A proline-rich loop is an awkward thing to grip. Proline has no backbone NH to donate to a hydrogen bond, and its ring offers only a small nonpolar surface. This site, on an enoyl-CoA hydratase from leotiomyceta, combines such a loop near the N-terminus with an exposed strand edge.

The target sequence: MANPVFTKPPPPTQHCLLSFPTPEILLVTLNRPKSLNCVNSQGHAELHAVWEWMDAEPLLRVGIITGKGRAFCAGADLKEWNDKNAAHSSGRPAPPSSGFAGLSRRAGKKPVICAANGLAYGGGCEIIINADIVIASKRAAKFALPEVKRGVVALAGGLTRLVRTVGKQRAMEMALTGRVVQVEEAERWGLVNEVVEDGKETDDMDVGERMVVKRAVEVAEEIVANSPDAVIVSREGVKLGWEGVGAEDGSRLLMEGWANRLNQGENLKEGVKAFVEKRRPRWVASKL

The starting 89-residue minibinder: MKKWEKVKLKKNEAVVAGDGQAVFYLTADGVVSVMLKDNGWWIYQKSVKLSDLALFKSDKDGALKVEHNGKTAYVSRDDKENTVWVRLD

Predicted complex (target, then binder):
Amino acid sequence: MANPVFTKPPPPTQHCLLSFPTPEILLVTLNRPKSLNCVNSQGHAELHAVWEWMDAEPLLRVGIITGKGRAFCAGADLKEWNDKNAAHSSGRPAPPSSGFAGLSRRAGKKPVICAANGLAYGGGCEIIINADIVIASKRAAKFALPEVKRGVVALAGGLTRLVRTVGKQRAMEMALTGRVVQVEEAERWGLVNEVVEDGKETDDMDVGERMVVKRAVEVAEEIVANSPDAVIVSREGVKLGWEGVGAEDGSRLLMEGWANRLNQGENLKEGVKAFVEKRRPRWVASKL
Amino acid sequence: MKKWEKVKLKKNEAVVAGDGQAVFYLTADGVVSVMLKDNGWWIYQKSVKLSDLALFKSDKDGALKVEHNGKTAYVSRDDKENTVWVRLD
């Protein structure tokens, strides 16, 4: 296994574990399992810094997020919120501009895969909604926006994004009833890309041994095998369309904003040459 | 038999030590990151300013301790520039 190489150290974390299945793949594991991996103010700040660090590091190509224990993420730390209410503060802590866990509103350039090992509720579901790819546990994954049941609202970006993926009526049902959406429904709805068979697994199994994580790593490896530049630009094009930019306007924005840098880059030349020479391309770190 | 290993670090490079079980990365501004191997993956443990590490005294006294899944590493600095002592238990 090649050694990790970074231009800057990983940022400090207390509420998540950082690991590297390969030098190009960052795995972030939410590590408050006793609280169902709810995220507090410190957790938002830590995770925001981690994703920014990943985007800045030349070697890192793909992020994966998963949870330790039985849950993916149960959402906001309600104990922290309640304690702030009792102290006559503003109530729910304000997350960074990147939203919940640095992901629900993230405008980063590198892809993030969710390995949904268990329940993803509230802000945890908002992470799923803004993920690039979602792999989910058949045994344990389930999704909800239960905020309405508690008199609060999912304000970290999930409501306006969910409709883009599942359509109006499904988004309204999920948001207004707060009901649990089972993993098979989520897959049919297009919220989940793939459901893995993991019926023999347990909640306290090592994260790296879980099928949902192993499969997410395999998908990440497929991405890593491709041009770093082409992955970044392709992802930007998909995001423009998903956010409602018209197809022709989005295509023009992608061309104007990215084409010169892509076309002059080493990776485009290598990709074409390797194809003609019938060999595997040798990519260099993206300069984008 | 548990042995201390003297490891010379180079800025902006990863150096593997502890029979392949630990990796150290030293930044240009003197911060060293420590990772431990677990099931073929590198697990980030901690970053510390190299100058803040205790000077090696042939034992674990004052050494930085990092631990993951029963695997423990002790790290102290050497007198020589960019050099650490490492022991894995």
């Amino acid at each position: 296994m090649a050694n990790p190489v970074f231009t800057k150290p990983p940022p400090p974390t207390q509420h998540c574990l950082l690991s590297f299945p390969t030098p190009e793949i960052l795995l972030v594991t939410l590590n408050r399992p006793k609280s169902l991996n709810c995220v507090n103010s410190q957790g938002h700040a830590e995770l925001h810094a981690v994703w920014e660090w990943m985007d800045a590091e030349p070697l890192l190509r793909v992020g994966i997020i998963t949870g330790k224990g039985r849950a993916f993420c149960a959402g906001a730390d309600l104990k922290e919120w309640n304690d702030k209410n009792a102290a006559h503060s503003s109530g729910r802590p304000a997350p960074p501009s990147s939203g919940f866990a640095g992901l629900s509103r993230r405008a980063g350039k590198k892809p993030v895969i969710c390995a949904a090992n268990g329940l993803a509720y509230g802000g945890g579901c908002e992470i799923i909604i803004n993920a690039d790819i979602v792999i989910a546990s058949k045994r344990a994954a389930k999704f909800a926006l239960p905020e309405v049941k508690r008199g609060v609202v999912a304000l970290a970006g999930g409501l306006t994004r969910l409709v883009r993926t599942v359509g109006k009526q499904r988004a309204m049902e999920m948001a207004l009833t707060g009901r649990v959406v089972q993993v098979e429904e989520a897959e049919r709805w297009g919220l989940v890309n793939e459901v893995v068979e993991d019926g023999k697994e347990t909640d306290d199994m090592d994260v790296g041994e879980r099928m949902v994580v192993k499969r997410a790593v395999e998908v990440a490896e497929e991405i890593v095998a491709n041009s770093p530049d082409a992955v970044i630009v392709s992802r930007e094009g998909v995001k423009l369309g998903w956010e409602g930019v018209g197809a022709e306007d989005g295509s023009r924005l992608l061309m104007e904003g990215w084409a010169n840098r892509l076309n002059q880059g080493e990776n485009l030349k290598e990709g074409v040459k390797a194809f003609v020479e019938k060999r595997r391309p040798r990519w260099v770190a993206s300069k984008l | 038999m548990k042995k201390w290993e003297k490891v010379k670090l180079k800025k902006n490079e990863a150096v593997v030590a502890g029979d392949g079980q630990a990796v150290f990365y030293l930044t240009a501004d003197g911060v060293v990151s420590v990772m431990l191997k677990d099931n073929g993956w590198w697990i980030y443990q901690k970053s510390v300013k190299l100058s803040d590490l205790a000077l090696f005294k042939s034992d674990k006294d004052g050494a930085l301790k990092v631990e993951h899944n029963g695997k423990t590493a002790y790290v102290s600095r050497d007198d020589k520039e960019n050099t650490v002592w490492v022991r894995l238990d």

Nothing here comes from a binding measurement; all structures and effects are predicted.

At the start, binder W42 and Y44 pair backbone to backbone with target F20 and L18, while binder Y25 and M35 meet the loop. Each mutant is built on the best design so far, the reference, and compared with it.

Introducing K80S improves predicted binding. Neither lysine nor serine keeps steady contact with the target from this binder loop, so the contacts don't explain the gain. The replacement joins the reference.

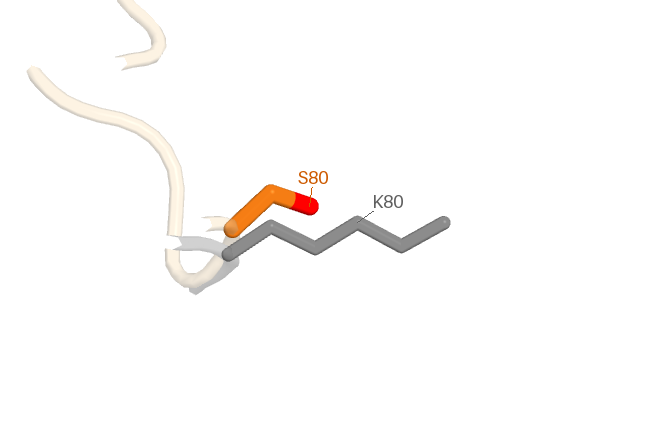
K80S, with no target residue near enough to draw; close-ups show old side chains in gray, new ones in orange and target residues in blue. These views use one predicted model apiece and draw its polar contacts as dashes; the discussion ignores those that don't recur across predictions.

The model suggests that Y25W leaves affinity much higher than before. On the binder's third strand, tyrosine touches target V5 and F6 and hydrogen-bonds to the F6 backbone. Tryptophan keeps a bond to that backbone and lies against F6, K8, P9 and P10, its broader ring plausibly a better platform for prolines. The pose shifts too, bringing binder A14, V16 and V23 against target V5, N3 and P4, respectively, while binder T27 and V31 lose their loop contacts. W25 is carried forward.

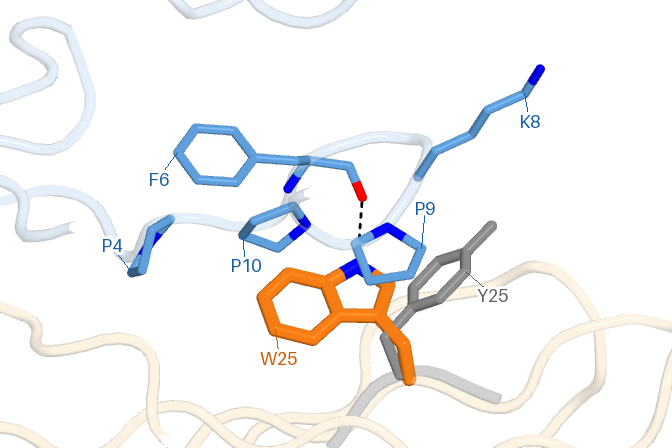
Y25W with target P4, F6, K8, P9 and P10, the old binder overlaid on the new pose.

Against the reference, N12D is predicted to bind about equally. Asparagine and aspartate both only graze target T7 from a binder loop, so the added charge seems to have little to act on. N12 stays.

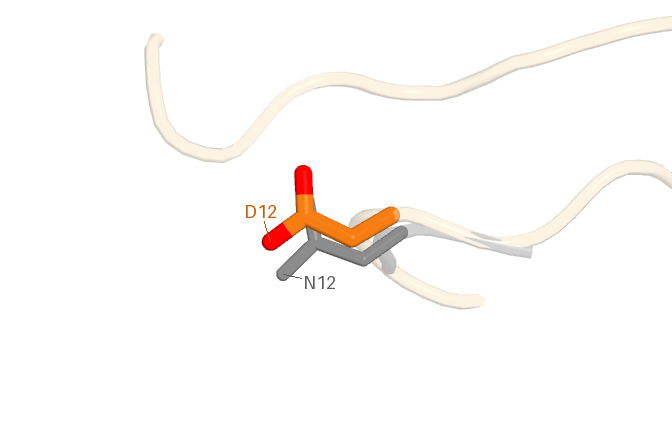
N12D, with no target residue close enough to draw.

For W25Y with W41F, expected affinity is sharply down. Tyrosine retreats to target V5 and F6, the pose shifts, and the contacts gained by binder A14, V16 and V23 disappear. On the fifth strand, phenylalanine retains W41's contacts with target P21, L27 and G208 and adds V213. The lost loop packing looks the likelier cause, but this pair cannot settle it.

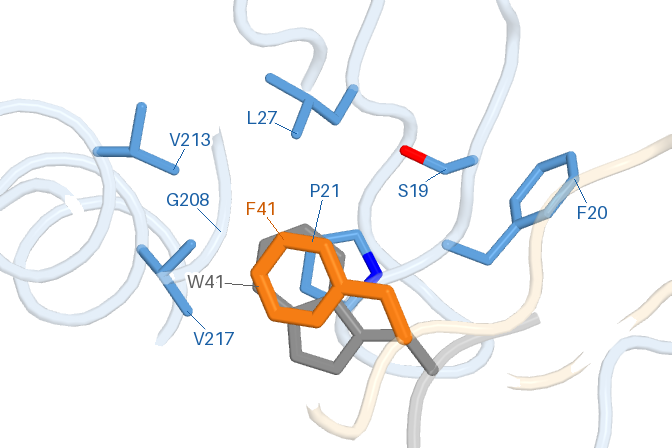
W41F with target P21, L27, G208, V213 and their neighbors.

The mutant carrying Y44W and N82D has a higher estimated affinity than the reference. On the fifth strand, W44 preserves tyrosine's backbone pairing with target L18 and its packing on L18 and P10, and also reaches P9, which binder T27 no longer touches. Binder loop position 82 has no lasting contact either way. More aromatic surface against proline is an appealing explanation, though neither replacement is tested alone. Both enter the reference.

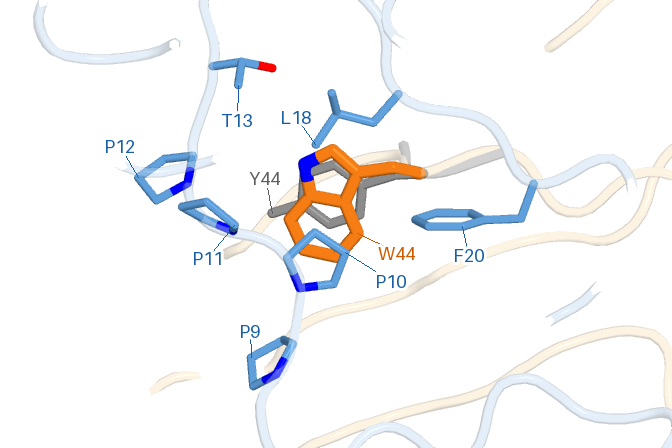
Y44W with target P9 through T13, L18 and F20.

If A14M and V23L are introduced, binding is expected to weaken greatly. In the reference, binder loop residue A14 rests on target V5, and third-strand V23 on target P4. The mutant has no reliable modelled placement. Larger side chains may crowd these spots, but either could be responsible.

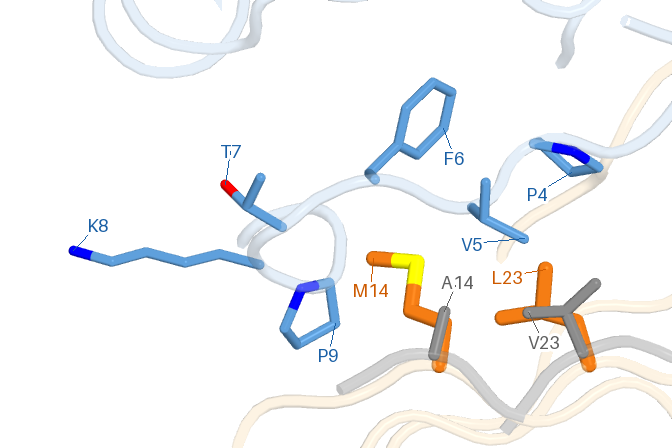
A14M and V23L overlaid on the earlier pose, with target P4 through P9.

On its own, A14S impairs predicted binding. Where alanine sits against target V5, serine merely brushes N3, P4 and V5, and binder V16, V23 and W25 each lose some loop packing. Binder D38 also approaches the like-charged target D206. A hydroxyl probably suits the valine less well than a bare methyl does.

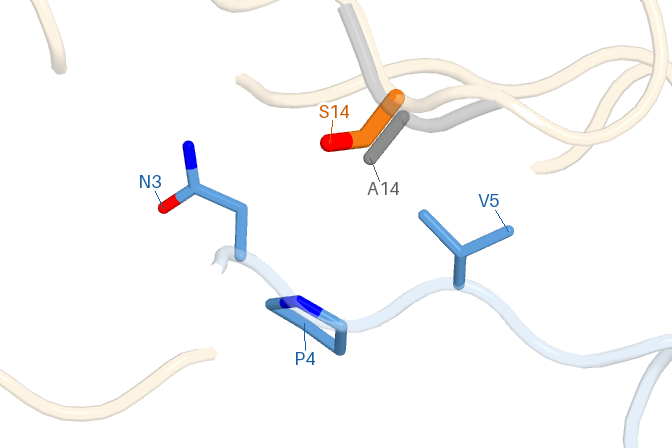
A14S with target N3, P4 and V5, the old binder overlaid on the new pose.

According to the model, W42L leaves affinity far lower. Binder W42 pairs with the backbone of target F20 while its ring touches both F20 and P4, linking strand and loop. With leucine, no dependable complex emerges. Leucine could make the same backbone bonds, so the large ring is probably what is missed.

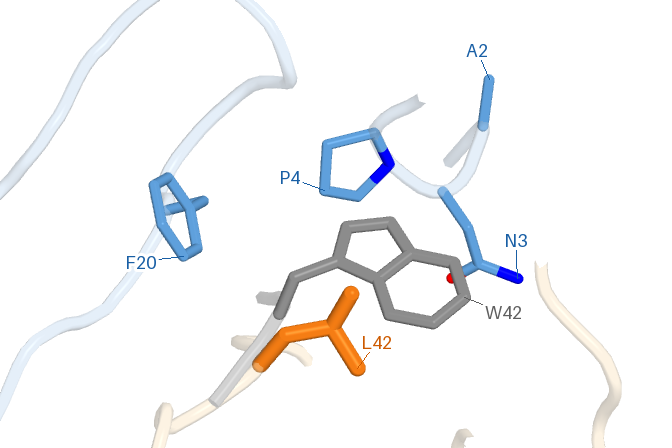
W42L with target A2, N3, P4 and F20.

Next to the reference, W25R with M35W is computed to be much weaker. Binder W25 covers target F6, K8 and P9, and fourth-strand M35 nestles among target P4, F6, P10 and F20. The mutant's position is uncertain. Arginine brings charge to a largely nonpolar patch, and tryptophan may be too bulky for methionine's space, but their effects can't be separated.

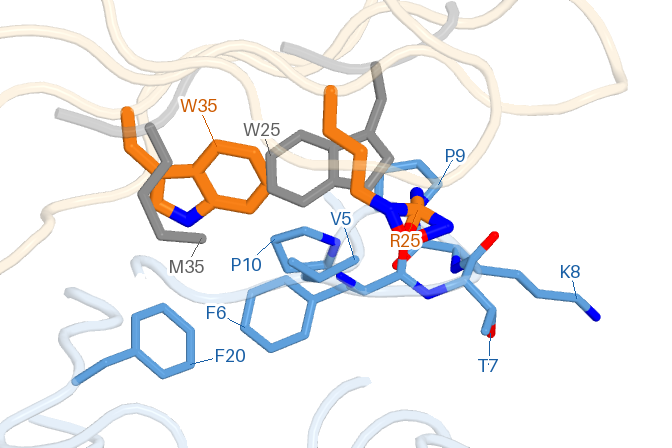
W25R and M35W with target V5 through P10 and F20.

With W25Y and I43V, predicted affinity drops steeply. Tyrosine keeps a hydrogen bond to target F6 but gives up K8 and P9, and binder A14, V16 and V23 lose their reference contacts. On the fifth strand, valine rests against target S19, which isoleucine only skims. That closer contact apparently cannot offset what is lost.

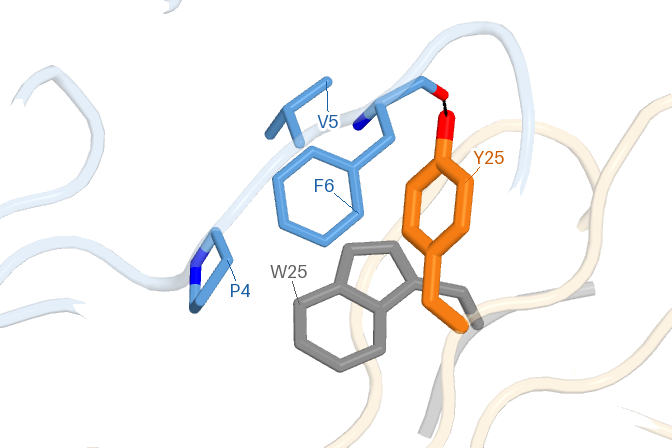
W25Y with target P4, V5 and F6, the old binder overlaid on the new pose.

Alone, W25Y has an estimated affinity far below that of the reference. Tyrosine still touches target F6 and P9, but loses K8, and its hydrogen bond moves to the P4 backbone. Binder A14 also leaves target V5. This replacement is thus enough for a large loss, suggesting that tryptophan's particular shape and bonding geometry matter.

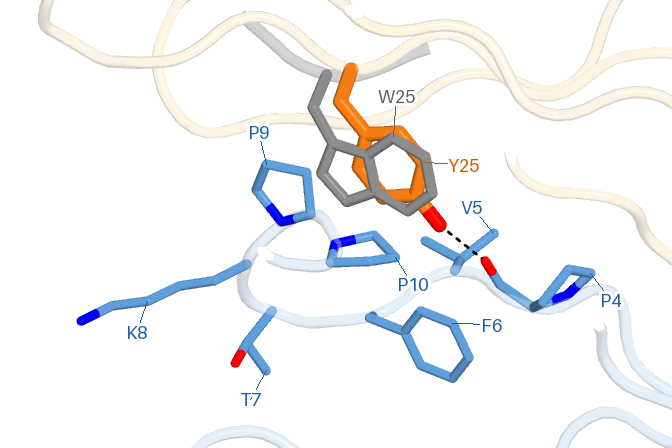
W25Y with target P4 through P10.

If G20Y and W25F go in together, binding is predicted to weaken severely, and the model cannot dock the mutant with confidence. Phenylalanine is smaller than tryptophan and has no side-chain donor for the target's F6 backbone. Binder G20, which just grazes target N3, sits in a loop that may need glycine's flexibility. Either change could account for the result.

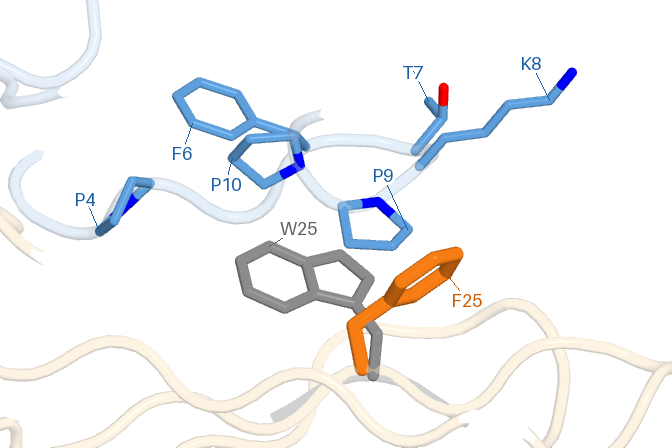
W25F overlaid on the earlier pose, with target P4 and F6 through P10.

Together, W41V and I43T badly impair modelled binding, leaving no trustworthy pose. Valine probably cannot span target P21, L27 and G208 as binder W41 does, while threonine puts a hydroxyl where binder I43 lightly meets target L18 and S19. The share of each is unknown.

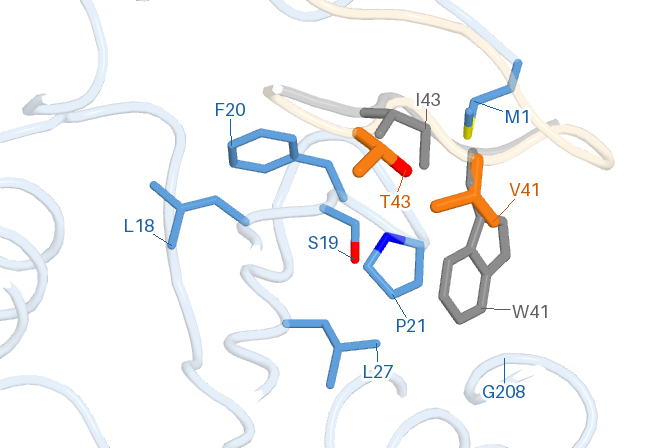
W41V and I43T with target L18 through P21, L27 and G208.

The model puts affinity much lower with V16I and I43V. On the binder's second strand, isoleucine keeps valine's contact with target N3, and V43 again meets target S19. Elsewhere, binder W25 loses target K8 and P9, A14 loses V5, and binder D38 nears target D206. Binder W41 gains target V213 and V217, seemingly poor compensation. The local contacts don't reveal which replacement disturbs the loop.

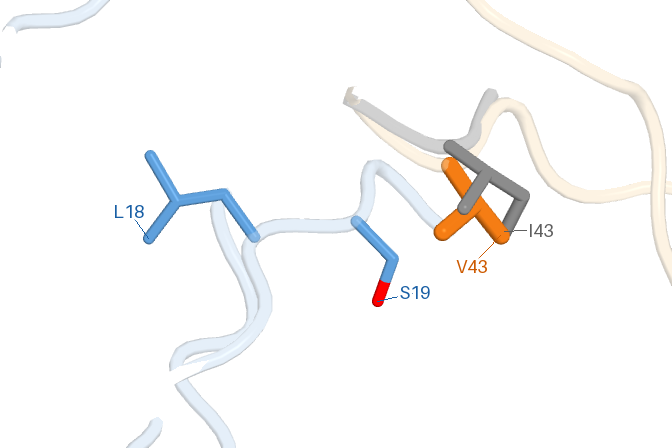
I43V with target L18 and S19.

Compared with the reference, M35D is predicted to be far weaker, with no convincing bound arrangement. Binder M35 fits among target P4, F6, P10 and F20. Aspartate is shorter, and burying its charge among those nonpolar rings would likely be costly.

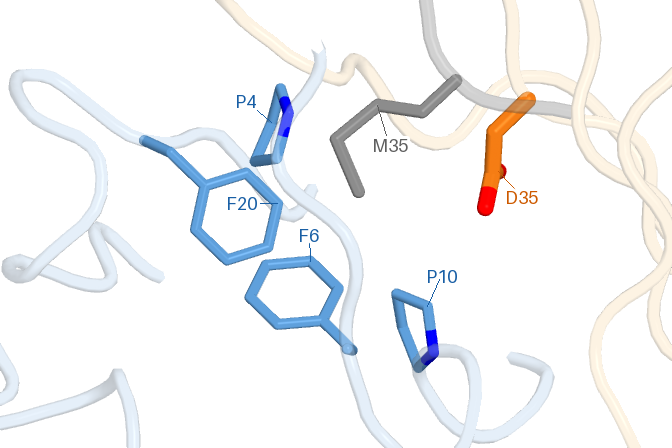
M35D with target P4, F6, P10 and F20.

The best design overall carries Y25W, Y44W, K80S and N82D. Its interface is modelled confidently, and its predicted binding is far better than at the start.

Its sequence: MKKWEKVKLKKNEAVVAGDGQAVFWLTADGVVSVMLKDNGWWIWQKSVKLSDLALFKSDKDGALKVEHNGKTAYVSRDDSEDTVWVRLD

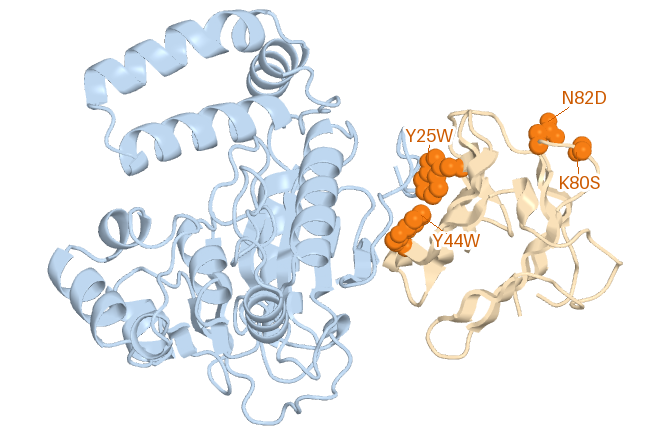
The final complex, with the target pale blue, the binder pale orange and the changed side chains as orange spheres.

For this target, the predictions favor a binder that pairs with the strand at L18 and F20 and covers the neighboring loop with broad nonpolar side chains. The best-supported choices on the binder are tryptophan at 25, bonded to the target's F6 backbone and reaching toward P9; tryptophan at 42, bridging target P4 and F20; and methionine at 35, among the target's rings. Tryptophans at 41 and 44 also belong to the preferred interface, though their evidence comes from paired replacements.

At the edge, the predictions favor alanine at binder position 14 and, less certainly, keeping V16, G20, V23 and I43. They argue against smaller side chains at 25 or 42, charge at 35, a hydroxyl at 14, and changes that loosen the binder's hold on the proline-rich loop.